Antibody Fv variants against the PTS system mannose-specific EIIAB component

The target, from the mannose-specific EIIAB component of a Eubacteriales PTS system: MIGVLITGHGSFATGMMSASKLIVGPRENYLGVDFLESDNVDTLSHKLRQAMESLGDQILVLVDLAGGSPFKTAVTLKNEFSNKKIEVVSGLNLPMLTSVLLGEKETMEEYVQDAMEMGAVGIKQFKKKPKPQPAAAEDGI

The starting antibody Fv: VH: QVQLVQSGAEVKKPGASVKVSCKASGYNFRFYPMHWVRQAPGQGLEWMGYIFALNLAEKYNEKFKGKATMTSDTSASTAYMELSSLRSDDTAVYYCARLSKKRRDFAYWGQGTTVTVSS VL: DIVMTQSPSTLSASVGDRVTITCKASQSISKKLAWYQQKPGKAPKLLISKASSLQSGVPSRFSGSGSGTEFTLTISSLQPDDFATYFCQQAKVSSGTFGQGTKLEIK

Predicted structure:
Amino acid sequence: MIGVLITGHGSFATGMMSASKLIVGPRENYLGVDFLESDNVDTLSHKLRQAMESLGDQILVLVDLAGGSPFKTAVTLKNEFSNKKIEVVSGLNLPMLTSVLLGEKETMEEYVQDAMEMGAVGIKQFKKKPKPQPAAAEDGI
Amino acid sequence: QVQLVQSGAEVKKPGASVKVSCKASGYNFRFYPMHWVRQAPGQGLEWMGYIFALNLAEKYNEKFKGKATMTSDTSASTAYMELSSLRSDDTAVYYCARLSKKRRDFAYWGQGTTVTVSS
Amino acid sequence: DIVMTQSPSTLSASVGDRVTITCKASQSISKKLAWYQQKPGKAPKLLISKASSLQSGVPSRFSGSGSGTEFTLTISSLQPDDFATYFCQQAKVSSGTFGQGTKLEIK
């Protein structure tokens, strides 16, 4: 079972954990690290390092935004832990998160592939079906 | 034990629509996407797409976009696949299928639903 | 898209024969290949996963091999129950692309 680590701005990580627990229940090897207004890069890095040390040797890091401090710090730490397989994916939404937490893949590469697919295909716009054009027969009932 | 039971055979005229059902049992329906596979008479198997009841994520083979619509009813543990604007070349057997737990091969299949489109 | 090509399209054989069916992928799929058996009027049945892993209840005369782009299904001593159509399927991506099938007929 891979470790799952959420990080992001404000209460993103703890908020996403709260939502996921409601939808799919609790999960082992699963932590969230918030980047709060009281944090800087050094305190964030310390929190993330401690989380990564407790999550085993394979960790999928799920992040709010590419290019933000949580993302950049996670990538820096990925490079620091040469004895761990760490992958970092941004743009976390609940379809992505719930797919990862159900945890049925054999490799980290498959987890990343499924996370990215489910994050994309899980975004939906509500649309009404167009009414059938007036044509033969369908209007008779 | 996982079972997938599909609705019965359908005969339709060109221009009509058809909705095939697939009732699942023996597992948590919400946690596994339901896939659909087509087999035209004397032809091979053709993946159509999936619907994931947990989050309503859906993915279609491009060939079937605009032709097929996949939906689900979690309270009934039932997936649906609707074909619109039927043509004679939509005549086929339509299967629902579920992946194995850890892989992307299809361990579980419905019995198939024959849809015949005749002029 | 990953294209799966099976050969032969039709194979005539007798009970007791050793038969081999080949499947080629247009790009590497590592060992992520499945084999199915389908009898007329029935759904496909999963025989082999991960190129070589027999499913529970599948007779040991069935075997699979290969990695990358080339794969084989072998039946070591053909039985009457084995006359069916066989499909390969790439299990690397969710699209689940199938080969066109190989019909195994009695000679």
């Amino acid at each position: 079972m891979i470790g799952v680590l959420i990080t992001g701005h404000g209460s993103f990580a703890t908020g996403m954990m709260s939502a996921s627990k409601l939808i799919v229940g609790p999960r082992e090897n699963y932590l969230g690290v918030d980047f709060l207004e009281s944090d800087n890069v050094d305190t964030l890095s310390h929190k993330l390092r401690q989380a990564m040390e407790s999550l085993g040797d394979q960790i999928l890091v799920l992040v709010d935004l590419a290019g933000g401090s949580p993302f950049k710090t996670a990538v820096t730490l990925k490079n620091e832990f040469s004895n761990k397989k760490i992958e970092v994916v941004s743009g976390l939404n609940l379809p992505m998160l719930t797919s990862v937490l159900l945890g049925e893949k054999e490799t980290m590469e498959e987890y990343v592939q499924d996370a990215m697919e489910m994050g994309a295909v899980g975004i939906k716009q509500f649309k009404k079906k167009p009414k059938p054009q007036p044509a033969a027969a369908e209007d008779g009932i | 034990q996982v079972q997938l039971v599909q609705s019965g055979a359908e005969v339709k005229k060109p221009g009509a629509s058809v909705k095939v059902s697939c009732k699942a049992s023996g597992y948590n329906f919400r946690f596994y996407p339901m896939h659909w596979v087509r087999q035209a008479p004397g032809q091979g198997l053709e993946w159509m797409g999936y619907i994931f009841a947990l989050n309503l994520a859906e993915k279609y083979n491009e060939k079937f976009k605009g032709k097929a619509t996949m939906t689900s009813d979690t309270s009934a543990s039932t997936a649906y696949m609707e074909l619109s604007s039927l043509r004679s070349d939509d005549t086929a057997v339509y299967y629902c299928a579920r992946l194995s737990k850890k892989r992307r091969d299809f361990a579980y299949w419905g019995q198939g639903t024959t849809v015949t489109v005749s002029s | 898209d990953i294209v799966m090509t099976q050969s032969p399209s039709t194979l005539s054989a007798s009970v007791g024969d050793r038969v081999t069916i080949t499947c080629k992928a247009s790009q590497s799929i590592s060992k992520k290949l499945a084999w199915y058996q389908q009898k007329p009027g029935k759904a496909p049945k999963l025989l082999i996963s991960k190129a070589s892993s027999l499913q529970s209840g599948v007779p040991s005369r069935f075997s699979g091999s290969g990695s990358g782009t080339e794969f084989t299904l072998t039946i070591s001593s053909l039985q009457p129950d084995d006359f069916a159509t066989y499909f390969c399927q790439q299990a690397k991506v969710s699209s689940g692309t199938f080969g066109q099938g190989t019909k195994l007929e009695i000679k």

Binder residues carry H: for the heavy chain or L: for the light chain, and target residues have no prefix. Numbering is sequential along each chain.

The site is mostly helical. In the starting design, CDR-H1 and CDR-H2 lie against the nonpolar V24, P95, L102, M118 and V121. Binder lysines and an arginine meet the acidic E104, E106, E110, D114 and E117, while H:E58 pairs with K124.

Nothing here is measured in a laboratory: the structures are predicted, and each effect is judged by a computed interface score. Each variant is built on and compared with the best design so far, called the reference.

1. What does H:A57→S do in CDR-H2? The variant is expected to be a far weaker binder. The alanine rests against V121, whereas with serine the model cannot place the antibody reliably. The added hydroxyl may be too bulky or too polar for this nonpolar spot.

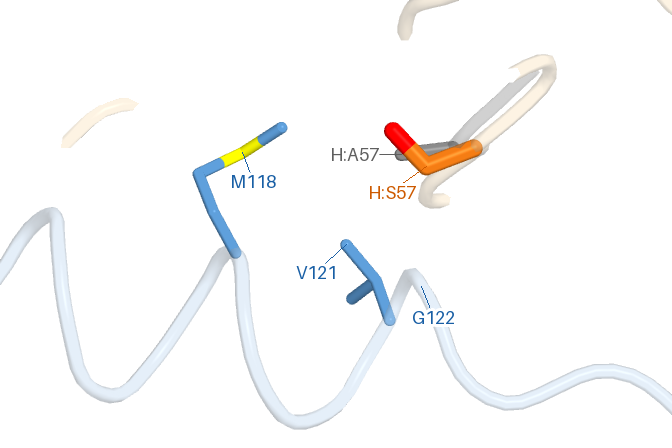
H:A57→S beside M118, V121 and G122, with the old side chain gray, the new one orange and target residues blue. Throughout, dashed lines are the polar contacts of just the one model drawn; the text follows the consensus of the predictions, so the two can differ.

2. How does L:V93→N fare in CDR-L3? It is predicted to be neutral and is not kept. The valine only grazes Q113 and the asparagine makes no lasting contact, so little seems to be at stake.

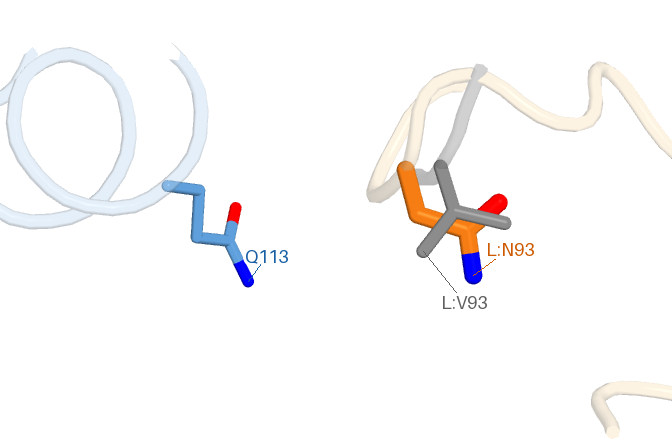
L:V93→N near Q113.

3. What follows from H:Y32→P + L:K92→R? The pair comes out behind in the prediction. Neither residue at H:32 steadily touches the target, and both at L:92 just brush Q113, but H:N55 loses its packing against P95. Proline might distort CDR-H1, although this variant cannot separate the two substitutions.

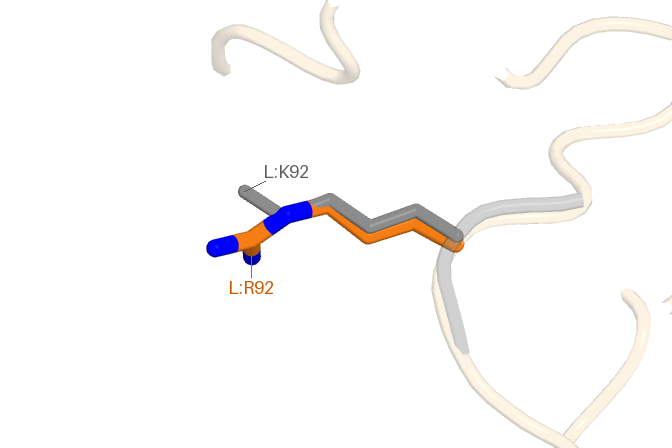
L:K92→R, with no target residue close enough to draw.

4. Does H:F52→W change the outlook? The variant is about level with the reference, which stays. Phenylalanine lies against M118, and tryptophan also reaches S99 and L102 as the pose shifts. The cost of accommodating the larger ring may cancel the value of its extra contacts.

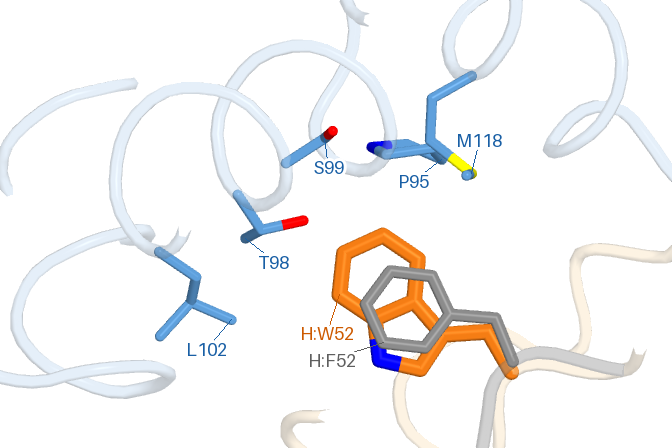
H:F52→W among P95, T98, S99, L102 and M118.

5. What is the effect of H:A57→G? It is predicted to be beneficial, and the variant becomes the reference. Alanine's packing against V121 gives way to glancing contact with V121 and K124, so added contact is not the explanation. Taken with the serine result, this suggests a tight spot where the smallest residue, or its backbone freedom, lets the loop settle.

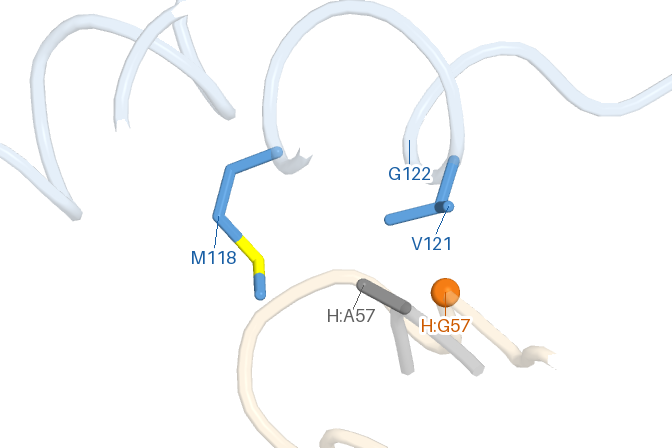
H:A57→G beside M118, V121 and G122.

6. Where does H:L56→Q + L:G96→A stand? It is superior by the score, and both substitutions are carried forward. Glutamine keeps the backbone hydrogen bond to K124 but gives up leucine's packing there, while L:96 has no stable target contact either way. The contacts do not explain the gain, and neither substitution can be credited alone.

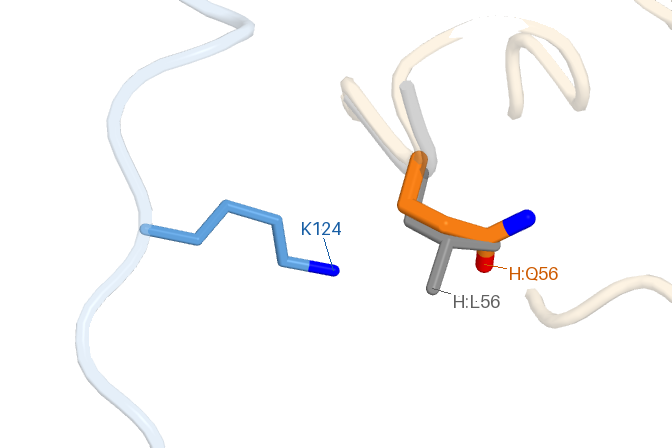
H:L56→Q next to K124.

7. What happens with H:R103→A + L:K50→M? The variant is expected to be a weaker binder. L:K50 lies against E106 and forms a salt bridge with it, H:R103 skims the same glutamate, and neither replacement holds a target contact. Removing positive charge near E106 is a plausible cause, though each substitution's share is unknown.

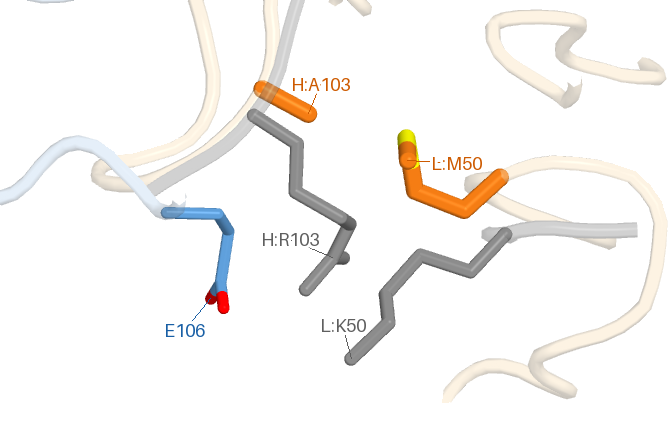
L:K50→M and H:R103→A around E106.

8. How does H:E58→P + H:R104→G compare? It comes out far behind in the prediction. In the reference, H:E58 forms a salt bridge with K124 and H:R104 leans on Q113; the variant has no dependable modelled arrangement. Losing these side chains could be responsible, as could proline constraining CDR-H2 or glycine loosening CDR-H3.

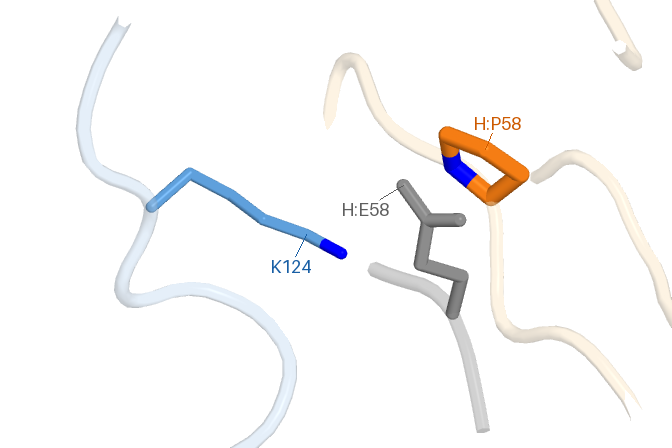
H:E58→P next to K124.

9. What comes of H:F52→I + L:S94→G? The combination is predicted to be deleterious. Isoleucine scarcely reaches M118, where the ring sits in the reference, and glycine lacks serine's hydrogen bond to E117. Elsewhere, H:Q56 gains packing against K124 and L:K50 loses it against E106. Either the thinner nonpolar contact or the missing hydrogen bond could account for the decline.

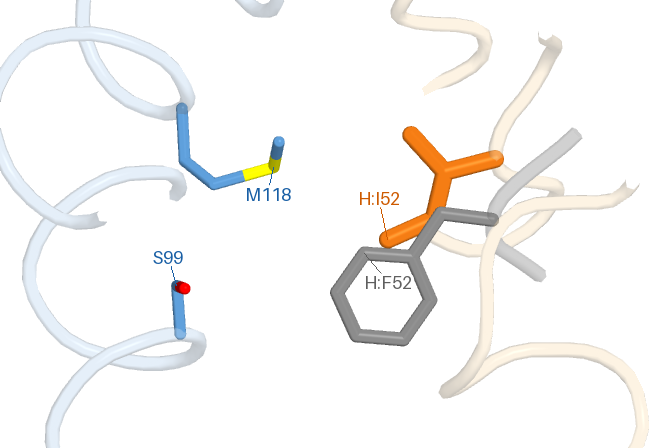
H:F52→I with S99 and M118.

10. How does H:E58→F + L:K92→N turn out? It is inferior by the score. Phenylalanine lies against K124 but cannot replace glutamate's salt bridge, while L:92 stays in marginal contact with Q113. The lost charge pair looks the likelier cause.

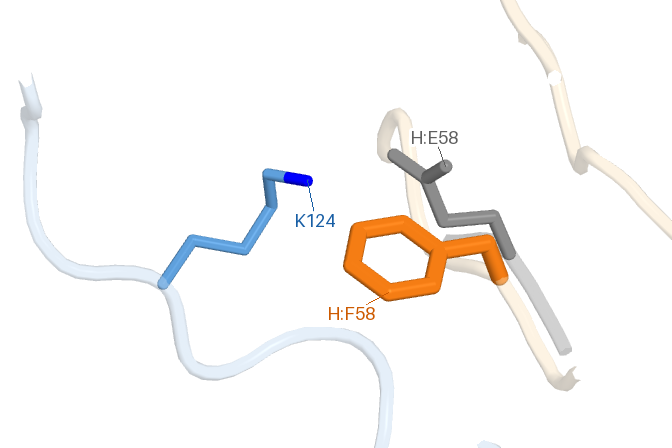
H:E58→F next to K124.

11. What does H:N55→F do in CDR-H2? The variant is expected to be a stronger binder and becomes the reference. Asparagine packs against P95 alone, whereas phenylalanine also covers M118, V121 and G122. A flat hydrophobic ring probably suits this nonpolar patch, where G122 has no side chain to obstruct it. The gain comes even though L:K50 loses its packing against E106.

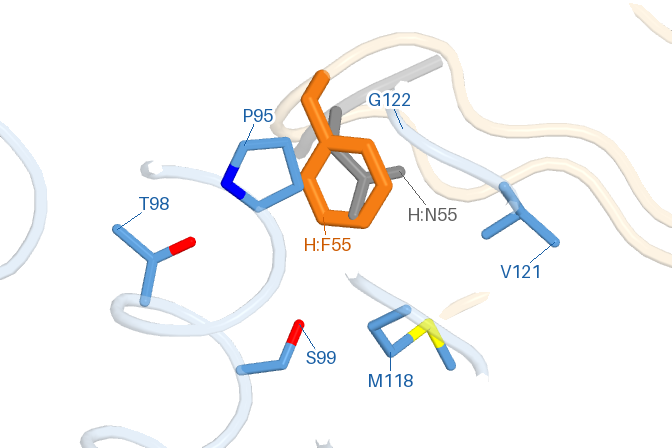
H:N55→F among P95, T98, S99, M118, V121 and G122.

12. What about H:R30→F in CDR-H1? The prediction puts it behind the reference. Arginine donates a hydrogen bond to the backbone of I23, while phenylalanine cannot and finds no steady partner. L:K32 gains packing against E110, apparently too little to compensate.

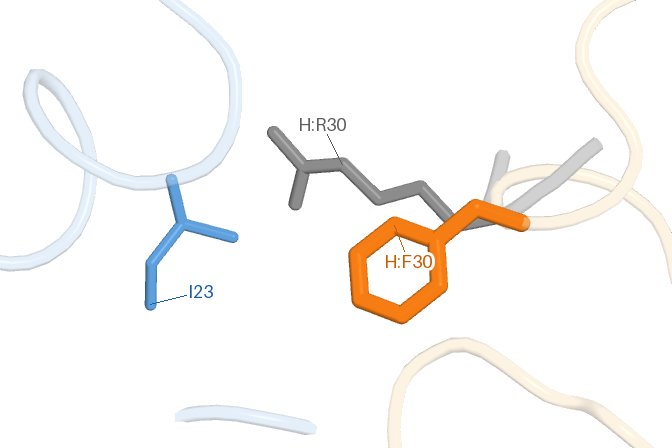
H:R30→F near I23.

13. Where does H:F55→W + H:E58→D land? By the score, it is inferior. Tryptophan retains P95, M118 and G122 but loses V121. Aspartate keeps the salt bridge to K124, and L:K92 gains a backbone hydrogen bond to Q113. The larger ring may fit less well, or the shorter acid may pair less comfortably; the two effects are not separated.

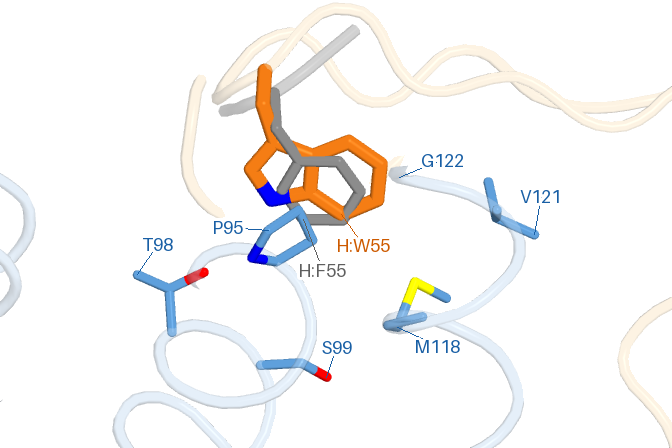
H:F55→W among P95, T98, S99, M118, V121 and G122.

14. What results from H:L54→Y + H:R104→I? A much weaker binder is expected. H:L54 lightly touches I23, V24, T98 and L102, and H:R104 hydrogen-bonds to Q113 despite lying near the like charge of K105. With both replaced, the model finds no convincing placement. Tyrosine may crowd its surroundings, or isoleucine may be a poor match for the polar surface around Q113.

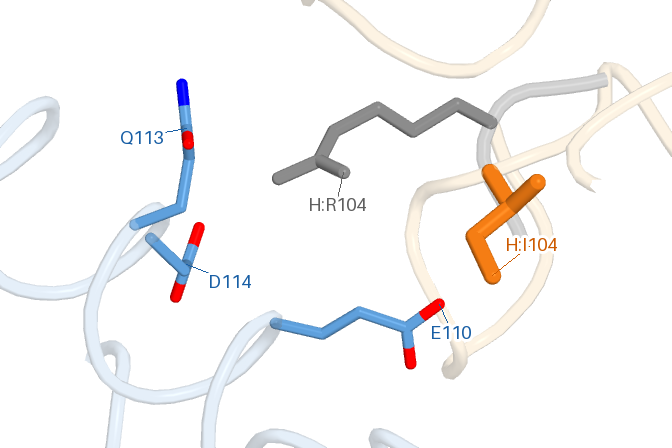
H:R104→I with E110, Q113 and D114.

15. How does L:K92→T fare in CDR-L3? It is predicted to be neutral, so the reference stands. Lysine and threonine both just skim Q113, consistent with a position at the edge of the interface.

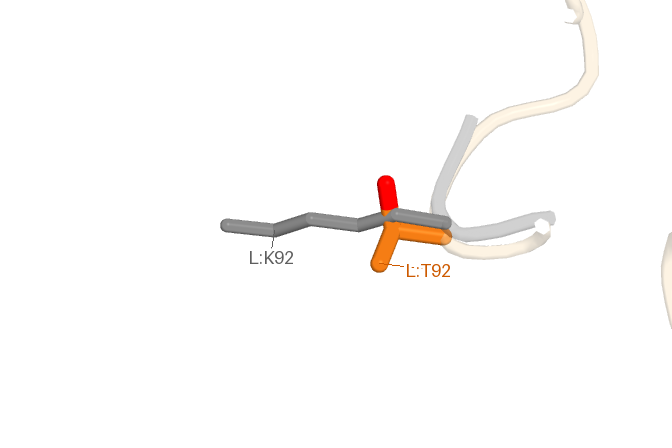
L:K92→T, with no target residue near enough to show.

16. What is the effect of H:K101→H in CDR-H3? It comes out about even in the prediction and is not adopted. Lysine's packing and salt bridge with E104 become a hydrogen bond from histidine, while L:K32 gains a salt bridge with E106. The new polar contacts may balance the lost ones.

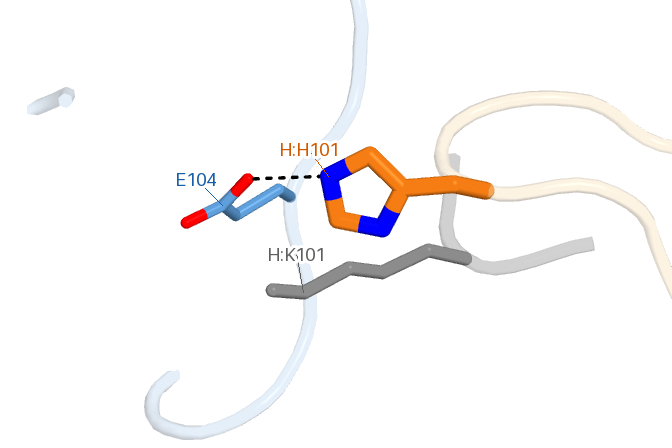
H:K101→H next to E104.

17. What does L:K92→N do on its own? The score is essentially unchanged, and the lysine is retained. Contact with Q113 is faint before and after. This points to H:E58→F as the source of the loss in variant 10, although the reference has changed since then.

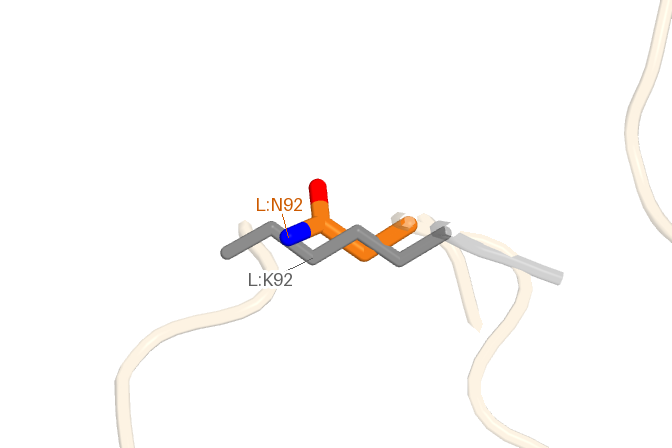
L:K92→N, with no target residue within drawing range.

The best design overall is variant 11, which carries H:N55→F + H:L56→Q + H:A57→G + L:G96→A and comes out far ahead of the start in the prediction, with a confidently modelled interface.

Its sequence: VH: QVQLVQSGAEVKKPGASVKVSCKASGYNFRFYPMHWVRQAPGQGLEWMGYIFALFQGEKYNEKFKGKATMTSDTSASTAYMELSSLRSDDTAVYYCARLSKKRRDFAYWGQGTTVTVSS VL: DIVMTQSPSTLSASVGDRVTITCKASQSISKKLAWYQQKPGKAPKLLISKASSLQSGVPSRFSGSGSGTEFTLTISSLQPDDFATYFCQQAKVSSATFGQGTKLEIK

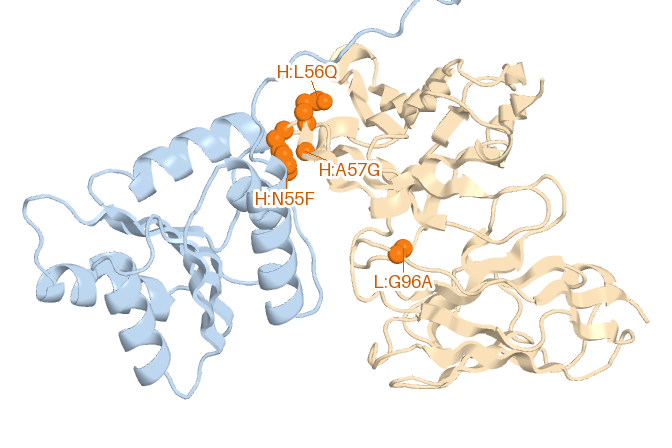
The whole final complex, with the target pale blue, the binder pale orange and side chains that differ from the start as orange spheres.

Against this target, the predictions favor a nonpolar core built on CDR-H2. Phenylalanine at H:55 covers P95, M118, V121 and G122, glycine suits H:57, and an aromatic ring at H:52 meets M118, with tryptophan offering no advantage there. H:F31 extends the packing to V24 and L102. H:Q56 and L:A96 are supported only as a pair.

Around that core, the predictions favor complementary charges and hydrogen bonds: an acid at H:58 for K124 and arginine at H:30 for the backbone of I23. The best design also sets H:K59, H:K101, L:K32 and L:K50 against E117, E104, E110 and E106, respectively, with hydrogen bonds from H:Y50 and L:S94 to E117 and from H:R104 to Q113. Histidine is tolerated at H:101, as are the small polar residues tried singly at L:92 and L:93.

The clearest things to avoid are serine at H:57 and phenylalanine at H:30. With less certainty, because the substitutions come in pairs, the predictions also argue against proline at H:32 or H:58, more bulk than leucine at H:54 or phenylalanine at H:55, replacing H:R104, and removing the charged partners of E106 and K124.